User: An asparagine sits on a helix of arsenate reductase from Gammaproteobacteria, facing a 67-residue minibinder.

The target's sequence: MPRKTMSATIIYHNPNCSKCRAALTLLQDKGIHADVIDYLVSTPDRHQIMTIINSGVAIEDLIRTHEDAWQALNINLHTASQDDLITAIIQHPNIMQRPIVLHQGLAFIARPPEKLLEIL

The starting binder: DDEENYYYTLANIYYQANYIRELEAQGEPEKARRFRRVARRARRRMIKNLKKLKKKIKKEKKKKKKQ

Co-folded model of the target and the binder:
């Protein structure tokens, strides 16, 4: 089968994160080509974050609340506006949850990585 | 911006449905079933977002008509 179409799969990835490496390996093992975004090197823009939210992931689940950078902001996750939370991720990308896989119009948090098999 | 997000959310629902049909046509009904299960949960959130966006778009249009 010739490969003529653009990838329908994107992974937001941190190569220093074992869960991200495992998720990428699962995609590769299934023969799925994924566009890999190292989100700590190429900080997601507002459109990319909105795409994740508009594909079924709640903004609250995109925030790693244990991160020092998040805690220092003193933002209430449950009362803050969506715009404030998106701004926080753009300004402090290390607070963003990973791995995030966009596959066939569905956004998915692959934690643990083997849950990715539910959509592959 | 709000209208754009509304239509992108609809487009993603369509892509999910189309992929499920493709899996069934390819003889992959178990993959289709698994994907549908996950997509159904995500779709509840996506529909909630569509309702919020629709109200925001309506308010913006009403605001413009008042002046």
């Amino acid at each position: 089968m010739p490969r003529k179409t653009m990838s329908a799969t994107i992974i937001y990835h941190n190569p220093n994160c074992s869960k991200c490496r495992a998720a990428l390996t699962l995609l590769q093992d299934k023969g799925i080509h994924a566009d890999v975004i190292d989100y700590l090197v190429s900080t997601p823009d507002r459109h990319q974050i909105m795409t994740i939210i508009n594909s079924g992931v709640a903004i609250e689940d995109l925030i790693r609340t244990h991160e020092d950078a998040w805690q220092a902001l003193n933002i209430n996750l449950h009362t803050a506006s969506q715009d404030d939370l998106i701004t926080a991720i753009i300004q402090h990308p290390n607070i963003m949850q990973r791995p995030i896989v966009l596959h066939q119009g569905l956004a998915f948090i692959a934690r643990p990585p083997e849950k990715l098999l539910e959509i592959l | 911006d709000d209208e754009e997000n509304y239509y992108y959310t609809l487009a993603n629902i369509y892509y999910q449905a189309n992929y499920i049909r493709e899996l069934e046509a390819q003889g992959e009904p178990e993959k289709a079933r698994r994907f549908r299960r996950v997509a159904r949960r995500a779709r509840r959130r996506m529909i909630k977002n569509l309702k919020k966006l629709k109200k925001k778009i309506k308010k913006e249009k009403k605001k413009k008509k008042k002046q």

How does the binder meet that asparagine?

Reply: All structures and binding changes here are computational predictions, not observations. The asparagine, target N54, hydrogen-bonds with T9 and N12 on the binder's first helix, which also crosses the target's Q104–G105 loop. The second helix covers target G56, L106, F108 and I119. Each trial alters the parent, the best binder so far.

User: The first trial is Q16S+R45E+N49I. Binder Q16 hydrogen-bonds to the target's G105 backbone and touches L106, R45 bonds to the G56 backbone, and N49 grazes I53. Would this variant lose grip?

Reply: Yes, its predicted grip loosens, so the parent stays. The binder shifts position, and none of the new side chains keeps a steady contact. Losing the backbone bonds may contribute, since serine is short and glutamate cannot donate as arginine does.

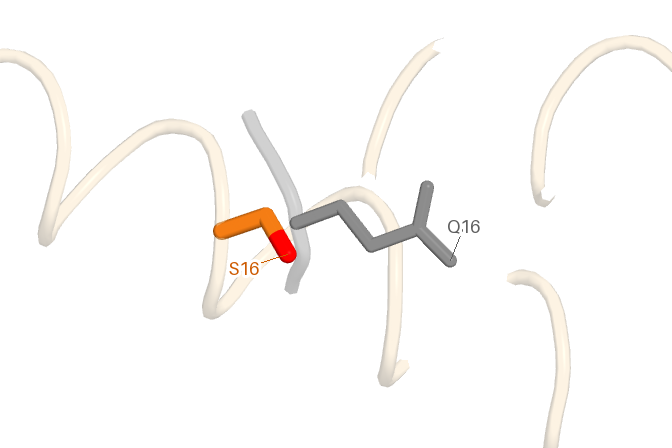
Q16S, with the old binder laid onto the new pose and no target residue near enough to draw; close-ups show old side chains gray, new ones orange and target residues blue. In every panel, a dashed line is a polar contact in that particular model; the text counts only contacts that most of the models share.

User: Binder Y15 rests against target Q104. How does Y15Q affect recognition of the target?

Reply: Predicted recognition improves, and this becomes the parent. Q15 keeps the Q104 contact, reaches G105 and hydrogen-bonds to its backbone. A slim, flexible side chain probably fits this loop better than a ring.

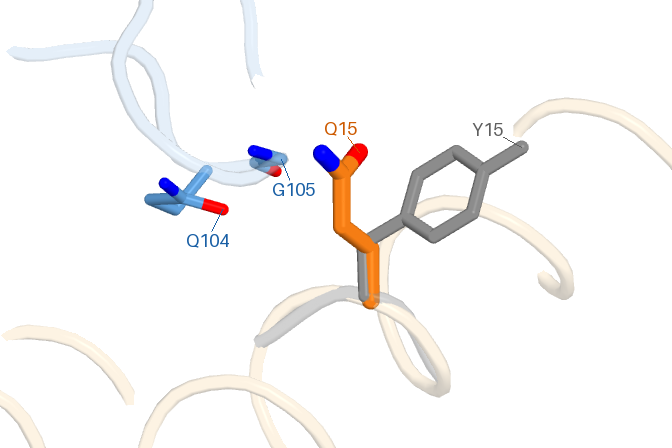
Y15Q beside target Q104 and G105.

User: Binder Q15 and Q16 both bond to the target's G105 backbone, and touch Q104 and L106 respectively. Would Q15L+Q16V beat the parent?

Reply: Probably not; it is predicted to fall short. Both new residues touch G105, but neither side chain can hydrogen-bond. Target L106 also trades binder V38 for A39. Removing both polar links at once may be the cost.

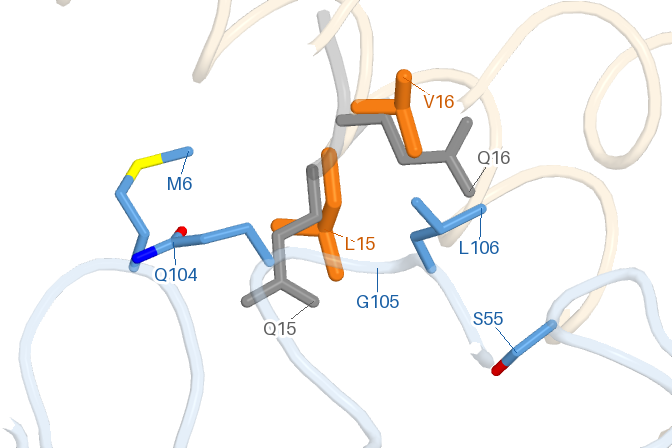
Q15L+Q16V near target Q104, G105 and L106.

User: Binder N18 has no lasting contact with the target. Good or bad for binding: N18D?

Reply: Neither, by prediction, so the parent stands. D18 also stays clear of the target, which probably explains why the added charge goes unnoticed.

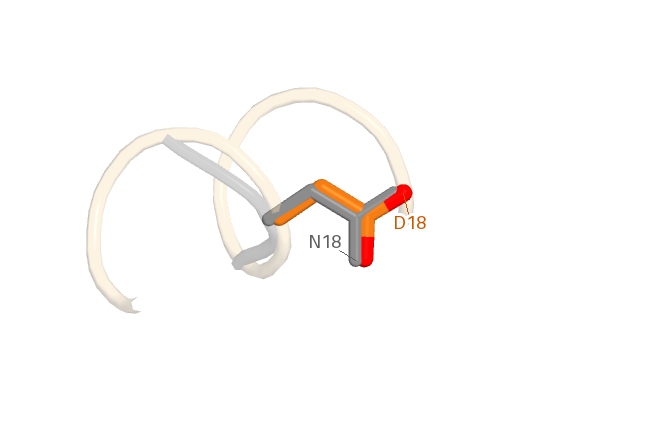
N18D, with no target residue near enough to draw.

User: Binder T9 bonds to target N54, Q16 to the G105 backbone, and Y19 leans on Q104. If T9V+Q16M+Y19K were the only difference from the parent, would binding remain the same?

Reply: Yes, predicted binding is about the same, and the parent stays. V9 rests against N54, and M16 loses steady contact. K19 hydrogen-bonds to Q104 and the backbone of I119 and L120, at the target's end, while binder N12 gains a bond to G105. These gains may offset the losses.

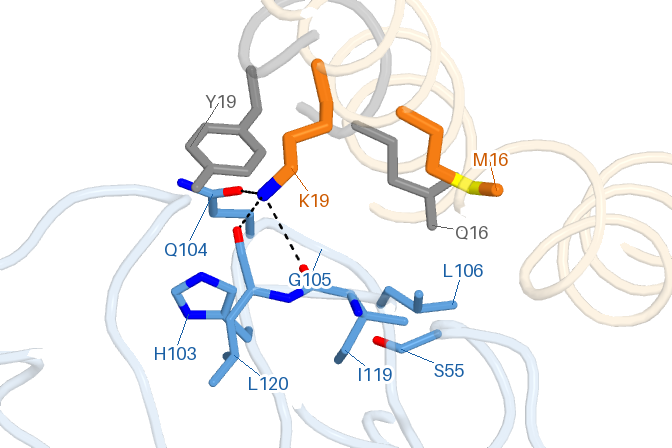
Q16M and Y19K near target Q104, G105, L106, I119 and L120.

User: Next is Y19P+V38L. Binder Y19 touches target Q104, and V38 nestles among L106, F108 and I119. Would the grip weaken?

Reply: Yes, the predicted grip loosens greatly, and the parent stays. No reliable bound arrangement emerges, so contacts cannot explain it. Proline may disrupt the first helix, or leucine may crowd the hydrophobic patch.

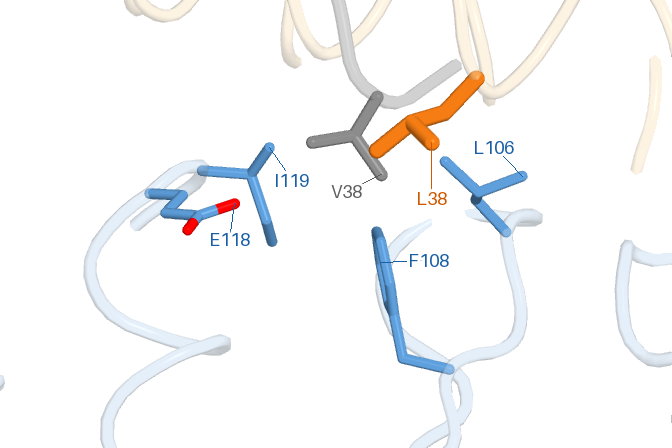
V38L with target L106, F108, E118 and I119.

User: Binder M46 lies over target S55 and G56, and N49 brushes I53. What does M46H+N49L do to recognition?

Reply: It suffers in the prediction, so neither substitution is kept. H46 touches N54 and S55 but leaves G56, L49 only skims N54, and binder N12 loses its bond to the N54 backbone. A rigid ring may follow this surface less well than methionine, and leucine offers N54 no polar partner.

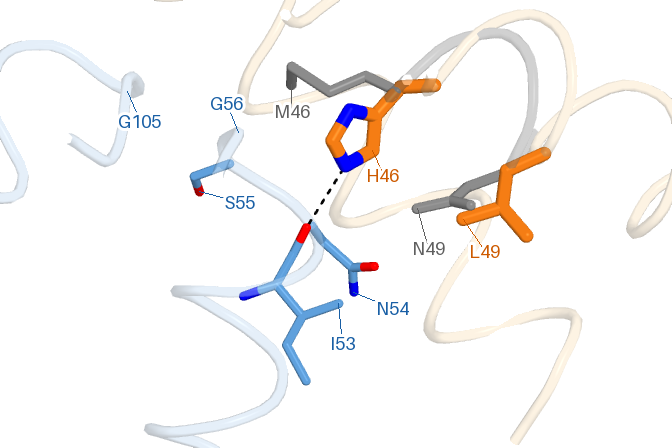
M46H+N49L near target I53, N54, S55 and G56.

User: Binder F35 contacts target Q104, L106 and I119, A39 grazes L106, and M46 covers S55 and G56. Would F35L+A39L+M46F outdo the parent?

Reply: Probably not; it is predicted to fall far short. The binder finds no dependable placement, leaving no contacts to interpret. Extra bulk at 39 or 46 might hold the second helix off the target, but these substitutions cannot be separated.

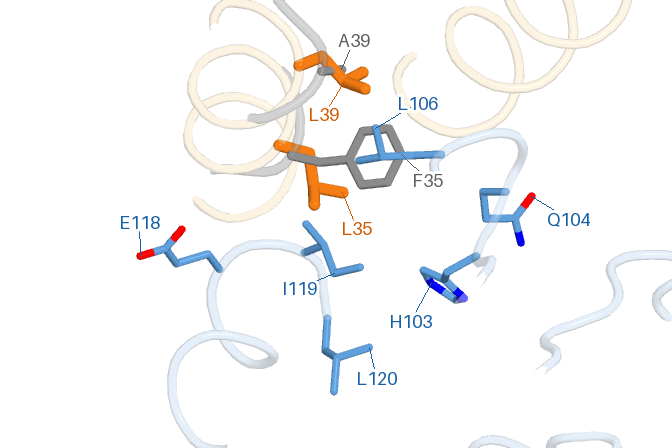
F35L and A39L laid onto the parent's pose, near target Q104, L106 and I119.

User: Binder N49 just reaches target I53, and K52 has no stable partner. Is N49Q+K52R good or bad for binding?

Reply: Good, the prediction says, and it becomes the parent. Q49 lies against I53 and hydrogen-bonds to N54 and Q82, while R52 rests on Q82. Binder K56 also forms a salt bridge with target D83. Glutamine's extra carbon probably brings its amide within reach, something the nonpolar isoleucine and leucine lack, though R52 may share the credit.

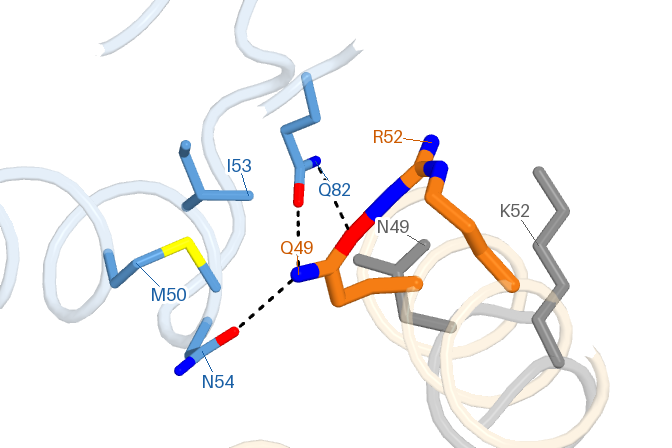
N49Q+K52R with target M50, I53, N54 and Q82.

User: Binder A42 sits against target G56. With A42V alone, would binding stay the same?

Reply: No, predicted binding decreases, so alanine stays. V42 touches L106 instead of G56. Glycine lets a helix approach closely, and a branched side chain is probably too bulky for that fit.

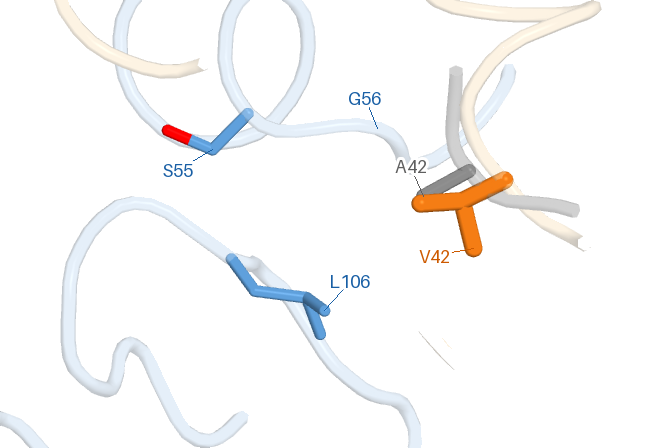
A42V near target S55, G56 and L106.

User: Now D1S+Q15R+R43K. Binder D1 and R43 make no steady target contact, while Q15 touches Q104 and bonds to the G105 backbone. Would this lose grip?

Reply: No, the expected grip is about the same, and the parent stays. S1 and K43 remain uninvolved. R15 touches target M6, Q104 and G105 and hydrogen-bonds to Q104, perhaps making up for the lost backbone bond.

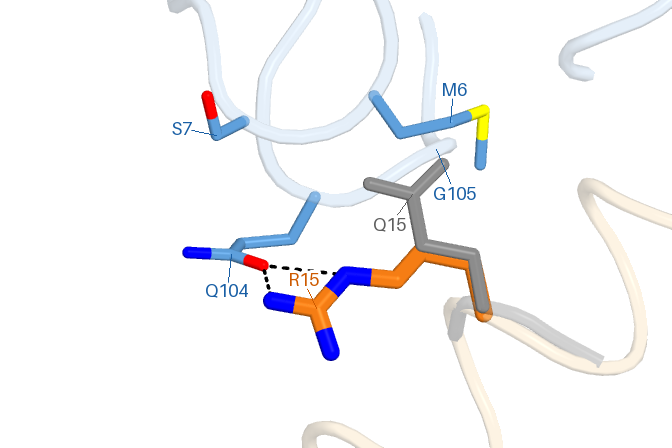
Q15R among target M6, S7, Q104 and G105.

User: Binder Y8 skims target H47 and N54, T9 bonds to N54, and R45 bonds to the G56 backbone and touches A58. How does recognition respond to Y8E+T9V+R45K?

Reply: It is predicted to improve, making this the parent. E8 lies against T51 and N54 and hydrogen-bonds to both. V9 and K45 keep touching N54 and G56 respectively, without the old bonds. The carboxylate suits those hydroxyl and amide donors and may outweigh the losses, but E8 is not tested alone.

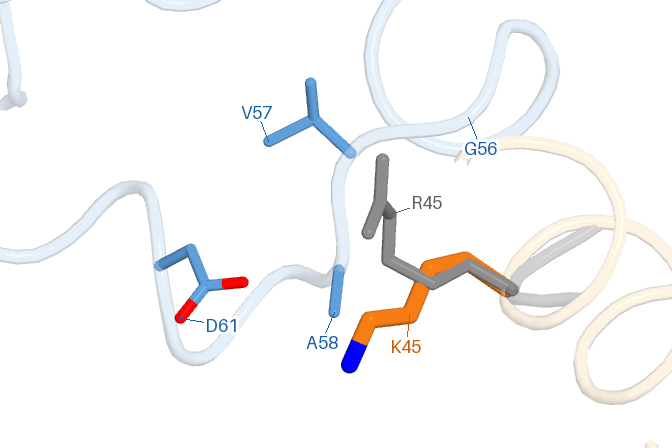
R45K near target G56, V57, A58 and D61.

User: Binder Q15 now bonds to target S7 as well as G105. R34 touches E118 and bonds to the L120 backbone, and F35 meets Q104, L106 and I119. Would Q15M+R34K+F35L beat the parent?

Reply: Probably not; they come out even in the prediction, so the parent stays. M15 still touches Q104 and G105, K34 only grazes E118, and L35 keeps just I119. Binder R41 loses its salt bridge to E118, but Y19 gains bonds to target H103 and the I119 backbone, perhaps compensating. This suggests F35L alone does not explain the earlier large drop.

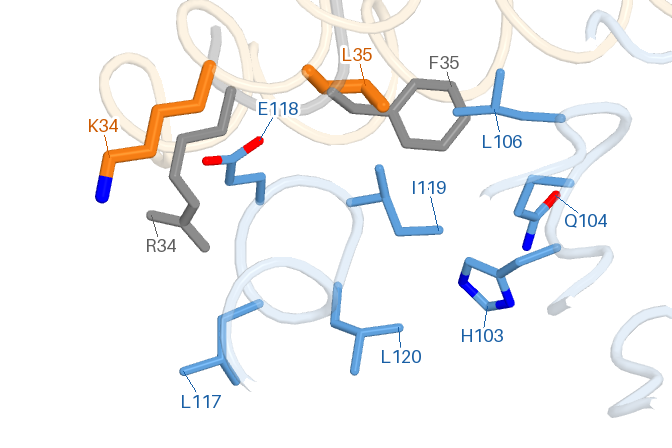
R34K and F35L near target Q104, L106, E118, I119 and L120.

User: Binder N12 bonds to target S55 and the N54 backbone, and touches G105. N12S: good or bad?

Reply: Neither, as modelled, and N12 stays. S12 keeps the S55 bond but loses the other contacts, and binder Q15 lets go of the G105 backbone. A small polar residue apparently suffices, perhaps helped by binder M46 now touching N54.

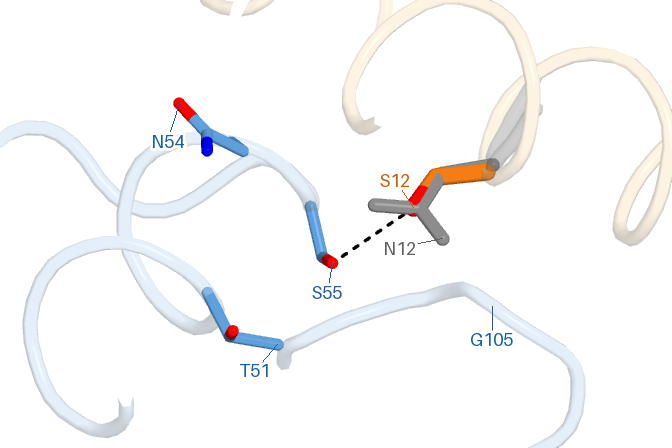
N12S with target T51, N54, S55 and G105.

User: Binder V9 rests on target N54, A39 brushes L106, and R52 lies against Q82. Would V9Y+A39L+R52E leave binding unchanged?

Reply: No, predicted binding drops sharply, and the parent stays. Y9 touches N54 and L39 presses against L106, while E52 loses Q82. Binder N5 and E8 lose their bonds to N54, with E8 bonding to target H47. Bulk at 9 or 39 may displace the binder, and E52 may be repelled by nearby target D83.

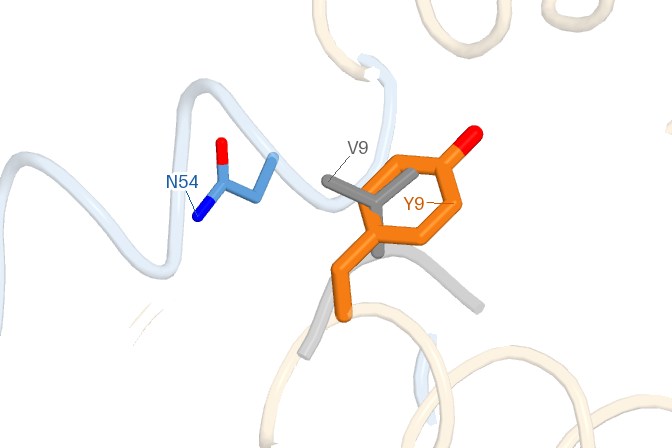
V9Y beside target N54.

User: Binder N5 touches target M50 and bonds to N54, and A39 grazes L106. Would N5I+A39Y loosen the grip?

Reply: Yes, greatly, according to the prediction, so the parent stays. I5 keeps M50 but cannot bond to N54, Y39 finds no steady contact, and binder E8 loses its bonds to T51 and N54. Every variant enlarging A39 fares much worse, suggesting limited room there, although each carries other substitutions too.

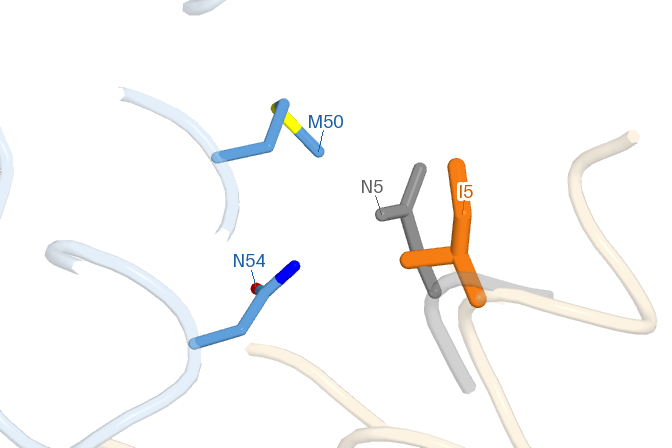
N5I with target M50 and N54.

User: Which design is best overall?

Reply: The one carrying Y8E+T9V+Y15Q+R45K+N49Q+K52R. It is predicted to bind far better than the start, with a confidently modelled interface.

Its sequence: DDEENYYEVLANIYQQANYIRELEAQGEPEKARRFRRVARRARRKMIKQLKRLKKKIKKEKKKKKKQ

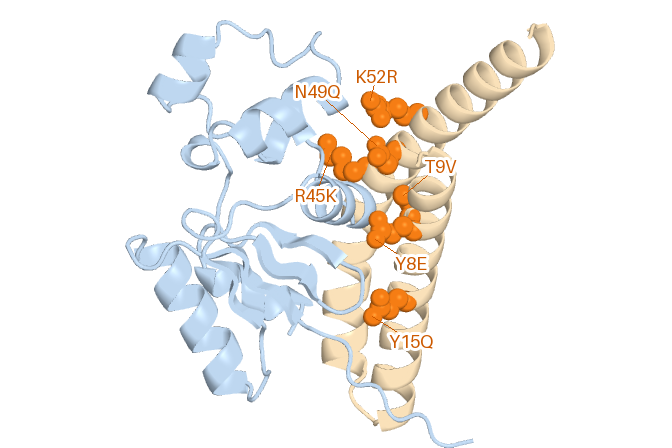
The final complex, with the target pale blue, the binder pale orange and side chains that differ from the start as orange spheres.

User: What does this target want from a binder?

Reply: The predictions favor hydrogen-bonding partners around target N54: binder N5, E8, Q49 and a small polar residue at 12, with a compact one at 9. Along the target's Q104–G105 loop, they favor glutamine at binder 15 and 16, though 15 tolerates arginine or methionine in combinations that come out even.

On the binder's second helix, they favor hydrophobic residues at 35 and 38 against target L106, F108 and I119, and alanine at 42 and flexible M46 over G56. Basic residues at 45 and 52 are favored too, the latter beside target Q82.

The predictions argue directly against valine at binder 42. Less certainly, because the substitutions come in groups, they disfavor bulk at 9 and 39, rings at 46, proline at 19, glutamate at 45 or 52, and nonpolar replacements at 5, at 49, or at 15 and 16 together.